User: The target is a head-tail connector protein from Fructobacillus.

Target sequence: MLVSIDKLKLSLRIDSSADDTLLTGYSTAAESYIKNAIGYDYDDFYTEERVKPLFTTAVIALASSYYTFRTSLSLVQSYPVDVAVESIIGQLRGEYVLFEEAKNADKSK

Starting nanobody, numbered sequentially along the chain: QLQLVESGGGLVQAGGSMRLSCAASRNVEYLAVGWHRQAPGKQRELVAKILGSVTDYADSVKGRFTISRDNTKNTVYLQMNSLKVEDTAVYYCAASDRLKRRTYWGQGTQVTVSS

Predicted complex (target, then binder):
Amino acid sequence: MLVSIDKLKLSLRIDSSADDTLLTGYSTAAESYIKNAIGYDYDDFYTEERVKPLFTTAVIALASSYYTFRTSLSLVQSYPVDVAVESIIGQLRGEYVLFEEAKNADKSK
Amino acid sequence: QLQLVESGGGLVQAGGSMRLSCAASRNVEYLAVGWHRQAPGKQRELVAKILGSVTDYADSVKGRFTISRDNTKNTVYLQMNSLKVEDTAVYYCAASDRLKRRTYWGQGTQVTVSS
């Protein structure tokens, strides 16, 4: 898990540890979703200085939404945060292609 | 595309147990997966969901049903204990990709609880 739940708790204005297990579960689920949408063969991509702030923002946004709406399983609802997360995913997918190409070129050398 | 196939339904006596399986055509660890049921003349209702490691249950099944996932088999399970006649329904597996606004449904499996 690359994103600290402390940042998630700050975003949600949570002061206690009562929901730490729940928040960790949602943060892990959000990371898994975003990595599956962008790429998961090269995890060091997500620690790149240009990438990490955007990845962290997307994970916090999605995990916060999971927590806030945890009693709903409705697929008929979309949330404004979904548009922001989709935008970040789209941007990072382009960056991931370039990163992957660079990794493959290095293998050829 | 994601295909879901339910199995494990059938006839069971009240007080009994049954385990439903939802085999997915690919990894669903990153999606919300849930079991819904529809009794005759009733609306389809969510009974259990799993997202990552987080589970949640309808009040009517809490303590009796357990949802779990085996990522090595791409399979989500519903363990149903202490079954009641009112649990009789067609049970549907569903996977939800909220950001893509897609829901994938199985064809359902009949569970019949006799007294």
């Amino acid at each position: 898990m690359l994103v600290s739940i402390d940042k998630l708790k700050l975003s949600l204005r949570i002061d206690s540890s009562a929901d730490d297990t729940l928040l960790t579960g949602y943060s892990t689920a959000a990371e898994s979703y975003i990595k599956n949408a962008i790429g998961y063969d090269y995890d060091d991509f997500y620690t790149e200085e240009r990438v990490k702030p955007l990845f962290t923002t997307a994970v916090i946004a999605l995990a916060s939404s999971y927590y806030t709406f945890r009693t709903s399983l409705s697929l008929v609802q979309s949330y404004p945060v979904d548009v922001a997360v989709e935008s970040i995913i789209g941007q990072l997918r382009g960056e991931y292609v370039l990163f992957e190409e660079a990794k493959n070129a290095d293998k050829s050398k | 595309q994601l295909q879901l196939v339910e199995s494990g339904g059938g006839l069971v006596q009240a007080g009994g147990s049954m385990r439903l399986s939802c085999a997915a055509s690919r990894n669903v660890e990153y999606l919300a997966v849930g079991w819904h049921r529809q009794a005759p003349g009733k609306q389809r209702e969510l009974v259990a969901k799993i997202l990552g490691s987080v589970t949640d249950y309808a009040d009517s099944v809490k303590g009796r049903f357990t949802i779990s996932r085996d990522n090595t088999k791409n399979t989500v399970y519903l363990q149903m204990n202490s079954l009641k006649v009112e649990d009789t329904a067609v049970y549907y597996c569903a996977a939800s990709d909220r950001l893509k606004r897609r829901t994938y449904w199985g064809q359902g499996t009949q569970v019949t609880v006799s007294s």

All structures and binding outcomes here come from computation rather than experiment. What do the binder mutations Ala32Leu and Arg98Phe do together?

Expert: Predicted binding is essentially unchanged, so the starting nanobody remains the working design. In CDR1, Ala32 grazes target Leu73, while leucine finds no lasting partner. In CDR3, Arg98 hydrogen-bonds to target Ser65, forms a salt bridge with Asp82 and lies against Tyr79. Phenylalanine trades the polar links for packing against target Ser65, Tyr66, Tyr79 and Val81, possibly an even exchange, though the two mutations cannot be judged separately.

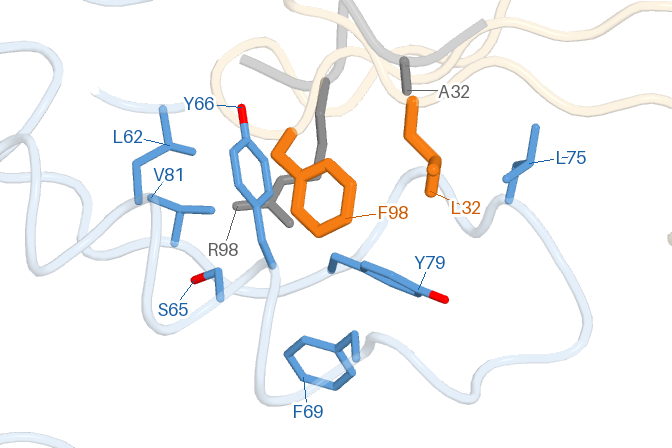
Arg98Phe and Ala32Leu, with old side chains gray, new ones orange and target residues, including Ser65, Tyr66 and Tyr79, blue. In every panel, a dashed line is a polar contact in that particular model; the text follows the consensus of the predictions, so the two can differ.

User: What about Val54Phe in CDR2?

Expert: It leaves predicted binding about the same and is not kept. Valine rests against Leu22, Gly25 and Tyr26 on a target helix. The larger ring reaches target Arg70 and Thr71 but leaves Gly25, and binder Leu51 loses target Ala29, so gains and losses may cancel.

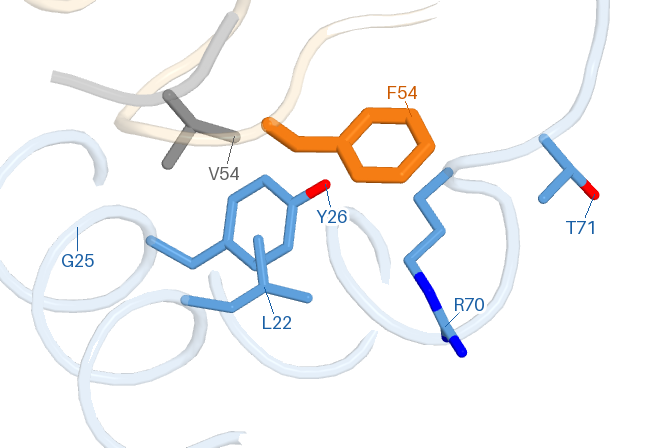
Val54Phe with target Leu22, Gly25, Tyr26, Arg70 and Thr71.

User: And Ser96Val in CDR3?

Expert: Predicted binding is unchanged, and serine stays. Both side chains lie against target Leu75, so making this contact more hydrophobic brings no evident benefit.

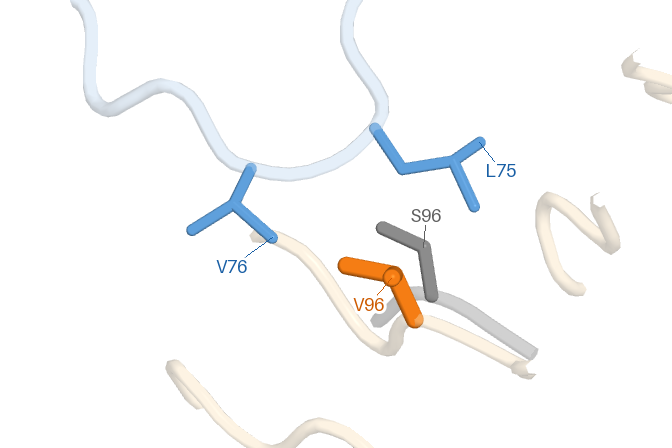
Ser96Val beside target Leu75 and Val76.

User: How does Leu99Val, also in CDR3, fare?

Expert: Predicted binding is improved, and this mutant becomes the working design. Leucine contacts target Tyr33, Asp82, Val85 and Glu86; valine exchanges Asp82 for Leu62 and keeps the rest. The shorter, branched side chain may fit this partly hydrophobic patch more neatly. Contacts also adjust elsewhere, including a new hydrogen bond from binder Ser96 to the backbone of target Leu73.

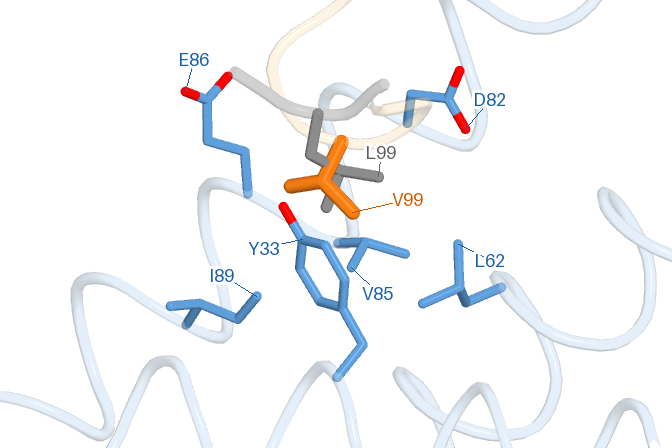
Leu99Val among target Tyr33, Leu62, Asp82, Val85 and Glu86.

User: What does Tyr30Ser do in CDR1?

Expert: It reduces predicted binding, so tyrosine stays. The ring spans Ser32, Tyr33 and Asn36 on a target helix, whereas serine reaches only Tyr33. The small side chain probably covers too little of this surface.

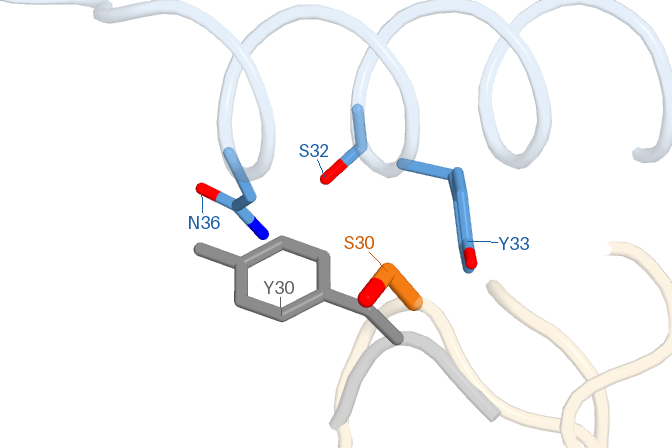
Tyr30Ser with target Ser32, Tyr33 and Asn36.

User: What happens with Val54Ile and Arg98Trp together?

Expert: The pair improves predicted binding, and both mutations are carried forward. Val54 touches target Gly25 and Tyr26 in the Val99 background, and the longer isoleucine also reaches Leu22. Arg98 by now lies against target Ser65, Tyr66 and Phe69; tryptophan keeps these and adds Tyr79 and Val81. Its broad ring plausibly suits such aromatic surroundings, but neither mutation can be credited alone.

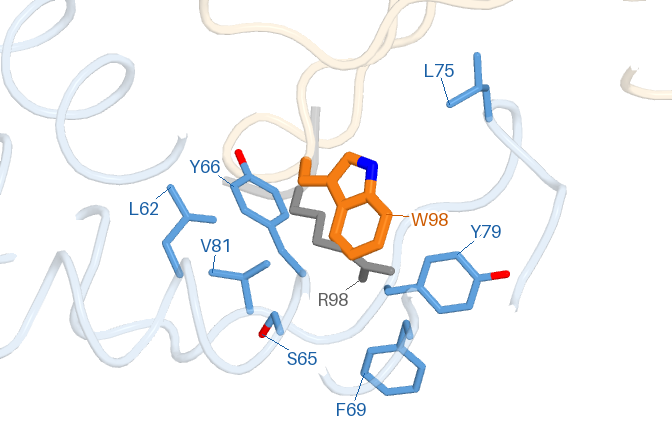
Arg98Trp among target Ser65, Tyr66, Phe69, Tyr79 and Val81.

User: What about Ala32Glu in CDR1?

Expert: Predicted binding is improved, and Glu32 joins the working design. Alanine only brushes target Leu75, and glutamate has no stable target contact. Elsewhere, binder Arg101 gains a hydrogen bond to the backbone of target Tyr79, while some packing against target Leu75 and Val76 disappears. These contacts do not clearly explain the gain.

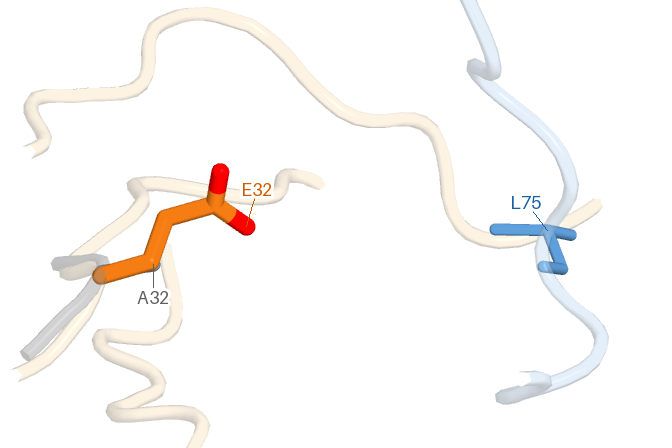
Ala32Glu with target Leu75.

User: How does Trp98Val compare?

Expert: Predicted binding is reduced, so tryptophan is retained. Valine holds on to target Tyr79 and Val81 but loses Ser65, Tyr66 and Phe69. Hydrophobic character alone seems insufficient without the size to bridge the target's helix and loop.

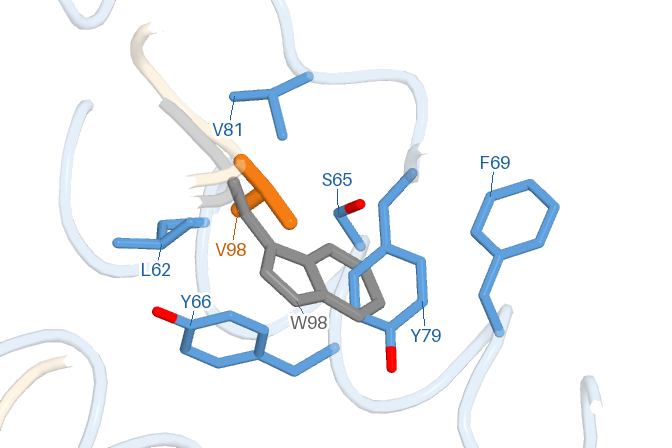
Trp98Val with target Ser65, Tyr66, Phe69, Tyr79 and Val81.

User: And Tyr30Phe?

Expert: This mutant shows no real change in predicted binding, and the working design keeps tyrosine. Phenylalanine preserves the contacts with target Tyr33 and Asn36 and adds Ser32. Together with the serine result, this suggests that the ring matters more than its hydroxyl.

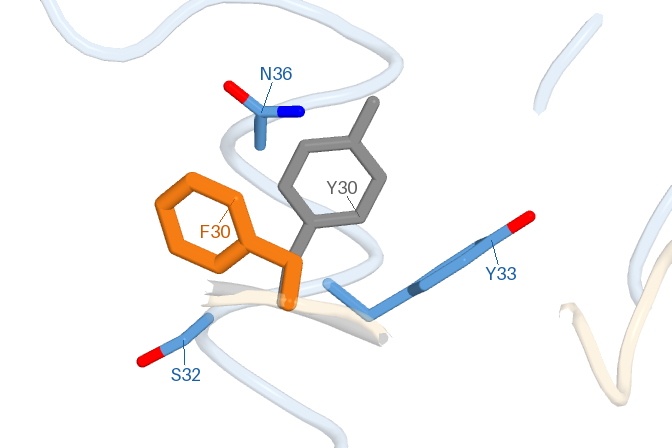
Tyr30Phe beside target Ser32, Tyr33 and Asn36.

User: What is the effect of Asp97Trp in CDR3?

Expert: Predicted binding is greatly reduced, and the mutation is dropped. Aspartate both packs against and hydrogen-bonds to target Tyr33, which tryptophan hardly touches. The binder shifts on the target, and its Trp98 loses target Ser65, Tyr66 and Phe69. The bulky ring probably cannot fit without unseating its neighbor.

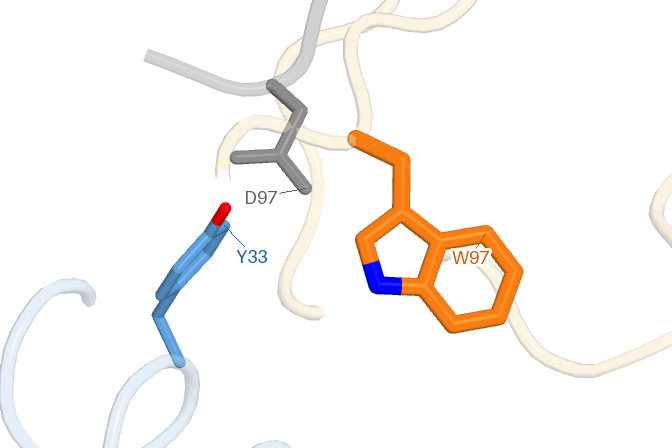
Asp97Trp with target Tyr33.

User: What about Trp98Phe?

Expert: It reduces predicted binding, so Trp98 stays. Phenylalanine retains target Ser65, Tyr66, Tyr79 and Val81 and picks up Val76, but loses Phe69. Tryptophan's larger ring system may fill this site more completely, and both smaller replacements miss target Phe69.

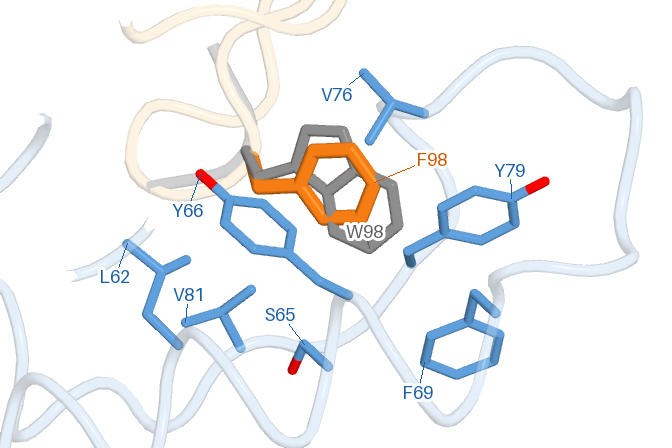
Trp98Phe among target Ser65, Tyr66, Phe69, Val76, Tyr79 and Val81.

User: How does Arg102Lys in CDR3 fare?

Expert: Predicted binding holds level, and arginine remains. Neither side chain makes a persistent target contact, and the positive charge is conserved. Binder Arg101 loses its hydrogen bond to the backbone of target Tyr79 without evident cost, which argues against that bond explaining the Ala32Glu gain.

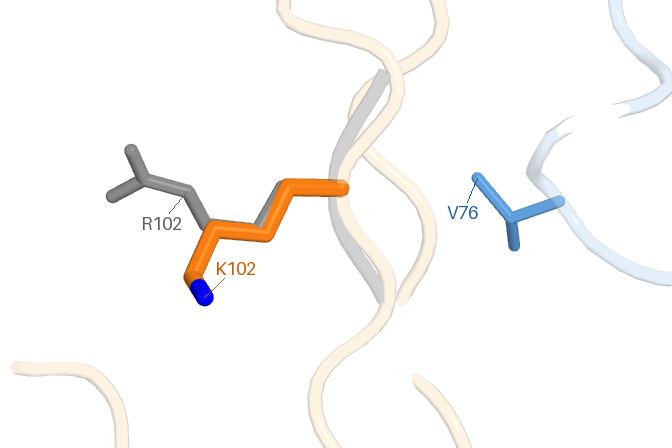
Arg102Lys with target Val76.

User: What does Ile54Trp do?

Expert: With this mutation predicted binding is reduced, so isoleucine is kept. Isoleucine covers target Leu22, Gly25 and Tyr26, while tryptophan touches only Leu22. A glycine leaves a shallow hollow on a helix, and tryptophan may be too large to settle there, although phenylalanine is tolerated in the starting design, where it finds other contacts.

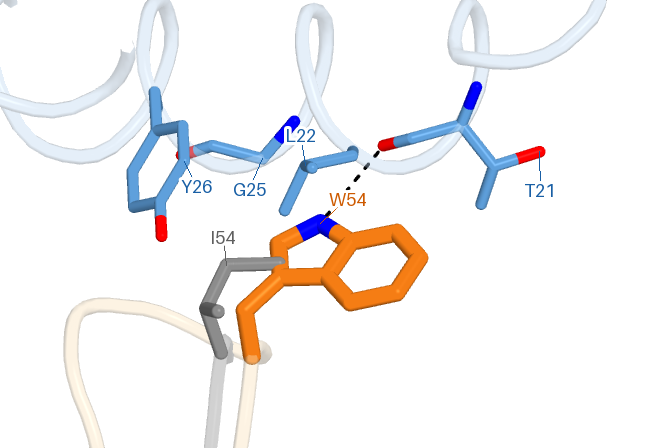
Ile54Trp beside target Thr21, Leu22, Gly25 and Tyr26.

User: And Ser96Arg?

Expert: Predicted binding is sharply reduced, and serine stays. In the working design, Ser96 sits against target Tyr79 and hydrogen-bonds to it. In the mutant the binder changes position, and arginine instead forms a salt bridge with target Glu48. The long, charged side chain probably does not fit the original arrangement, and the new ion pair does not compensate.

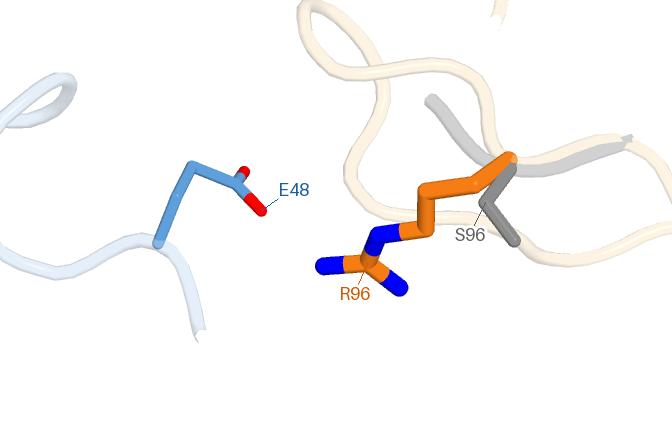
Ser96Arg with target Glu48, the old binder overlaid on the new pose.

User: What happens with Asp97Ser?

Expert: Predicted binding is reduced, so aspartate is retained. Serine still hydrogen-bonds to target Tyr33 but no longer packs against it. Aspartate may do better through its extra reach, or because a carboxylate is a stronger acceptor for a tyrosine hydroxyl.

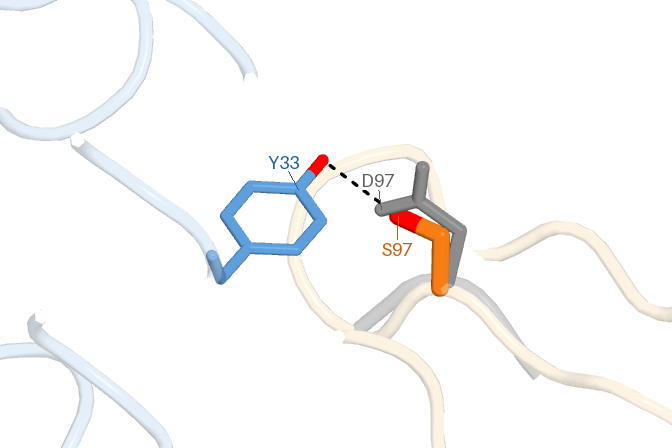
Asp97Ser beside target Tyr33.

User: What about Arg101Lys in CDR3?

Expert: There is no appreciable change in predicted binding, and arginine stays. Arg101 lies against target Tyr79 and hydrogen-bonds to the backbone of Tyr79 and Val81. Lysine keeps only the bond to Tyr79, suggesting that arginine's additional contacts contribute little.

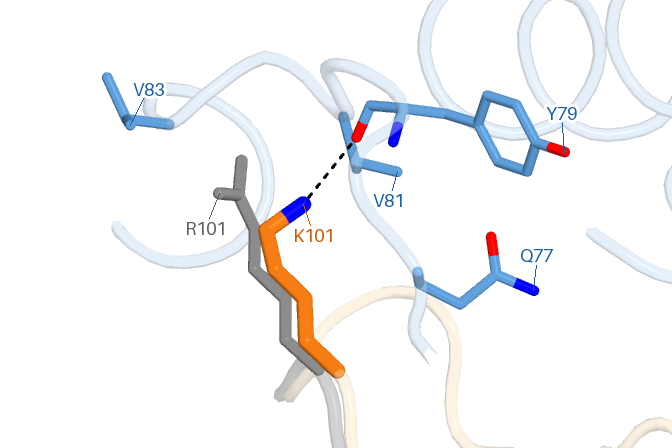
Arg101Lys with target Gln77, Tyr79, Val81 and Val83.

User: How does Leu31Val in CDR1 compare?

Expert: Predicted binding is about the same, and leucine remains. Leucine rests on target Tyr33, which the shorter valine only skims, so this particular contact appears secondary.

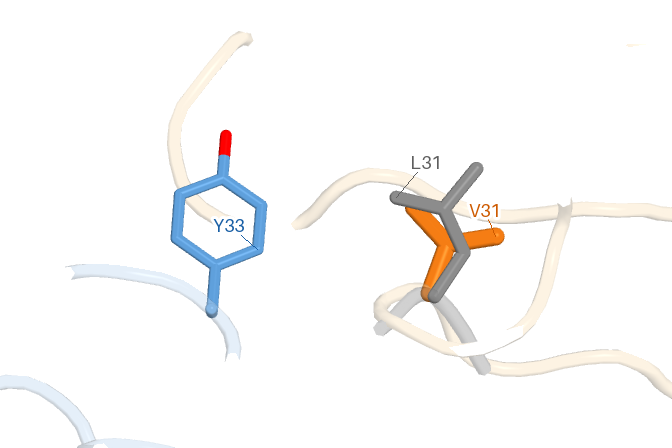
Leu31Val with target Tyr33.

User: Which design is best overall, and what does this target want from a binder?

Expert: The best design carries Ala32Glu, Val54Ile, Arg98Trp and Leu99Val. Its predicted binding is greatly improved over the start, and its interface is modelled with confidence.

Final sequence: QLQLVESGGGLVQAGGSMRLSCAASRNVEYLEVGWHRQAPGKQRELVAKILGSITDYADSVKGRFTISRDNTKNTVYLQMNSLKVEDTAVYYCAASDWVKRRTYWGQGTQVTVSS

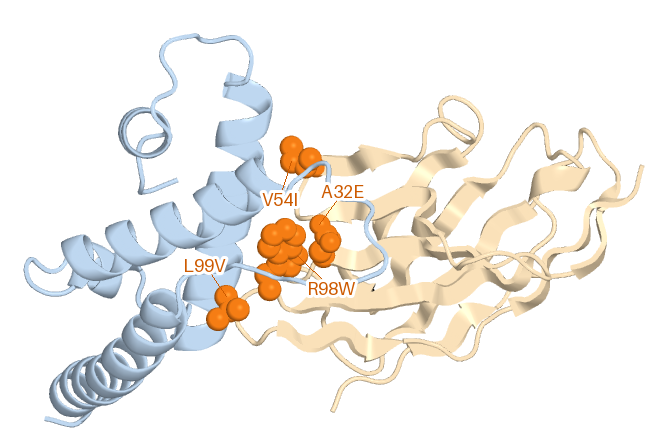
The whole final complex, with the target pale blue, the binder pale orange and side chains that differ from the start as orange spheres.

The predictions favor a closely fitted CDR3 against a largely aromatic and hydrophobic surface. Binder position 98 does best with tryptophan, spanning target Ser65, Tyr66, Phe69, Tyr79 and Val81. Its neighbors do best when compact: a small residue at 96, aspartate at 97 to engage target Tyr33, and valine at 99 against target Tyr33, Leu62, Val85 and Glu86.

Around that core, the predictions favor an aromatic ring at binder position 30, against target Tyr33 and Asn36, and a medium-sized hydrophobic residue at 54, over target Leu22, Gly25 and Tyr26. Glutamate at binder position 32 helps for reasons the contacts leave open, while 31, 101 and 102 tolerate conservative changes. The binder changes they disfavor are serine at 30 or 97, valine or phenylalanine in place of Trp98, and tryptophan at 54. Most costly are arginine at 96 and tryptophan at 97, large side chains that each shift the modelled binder on its target.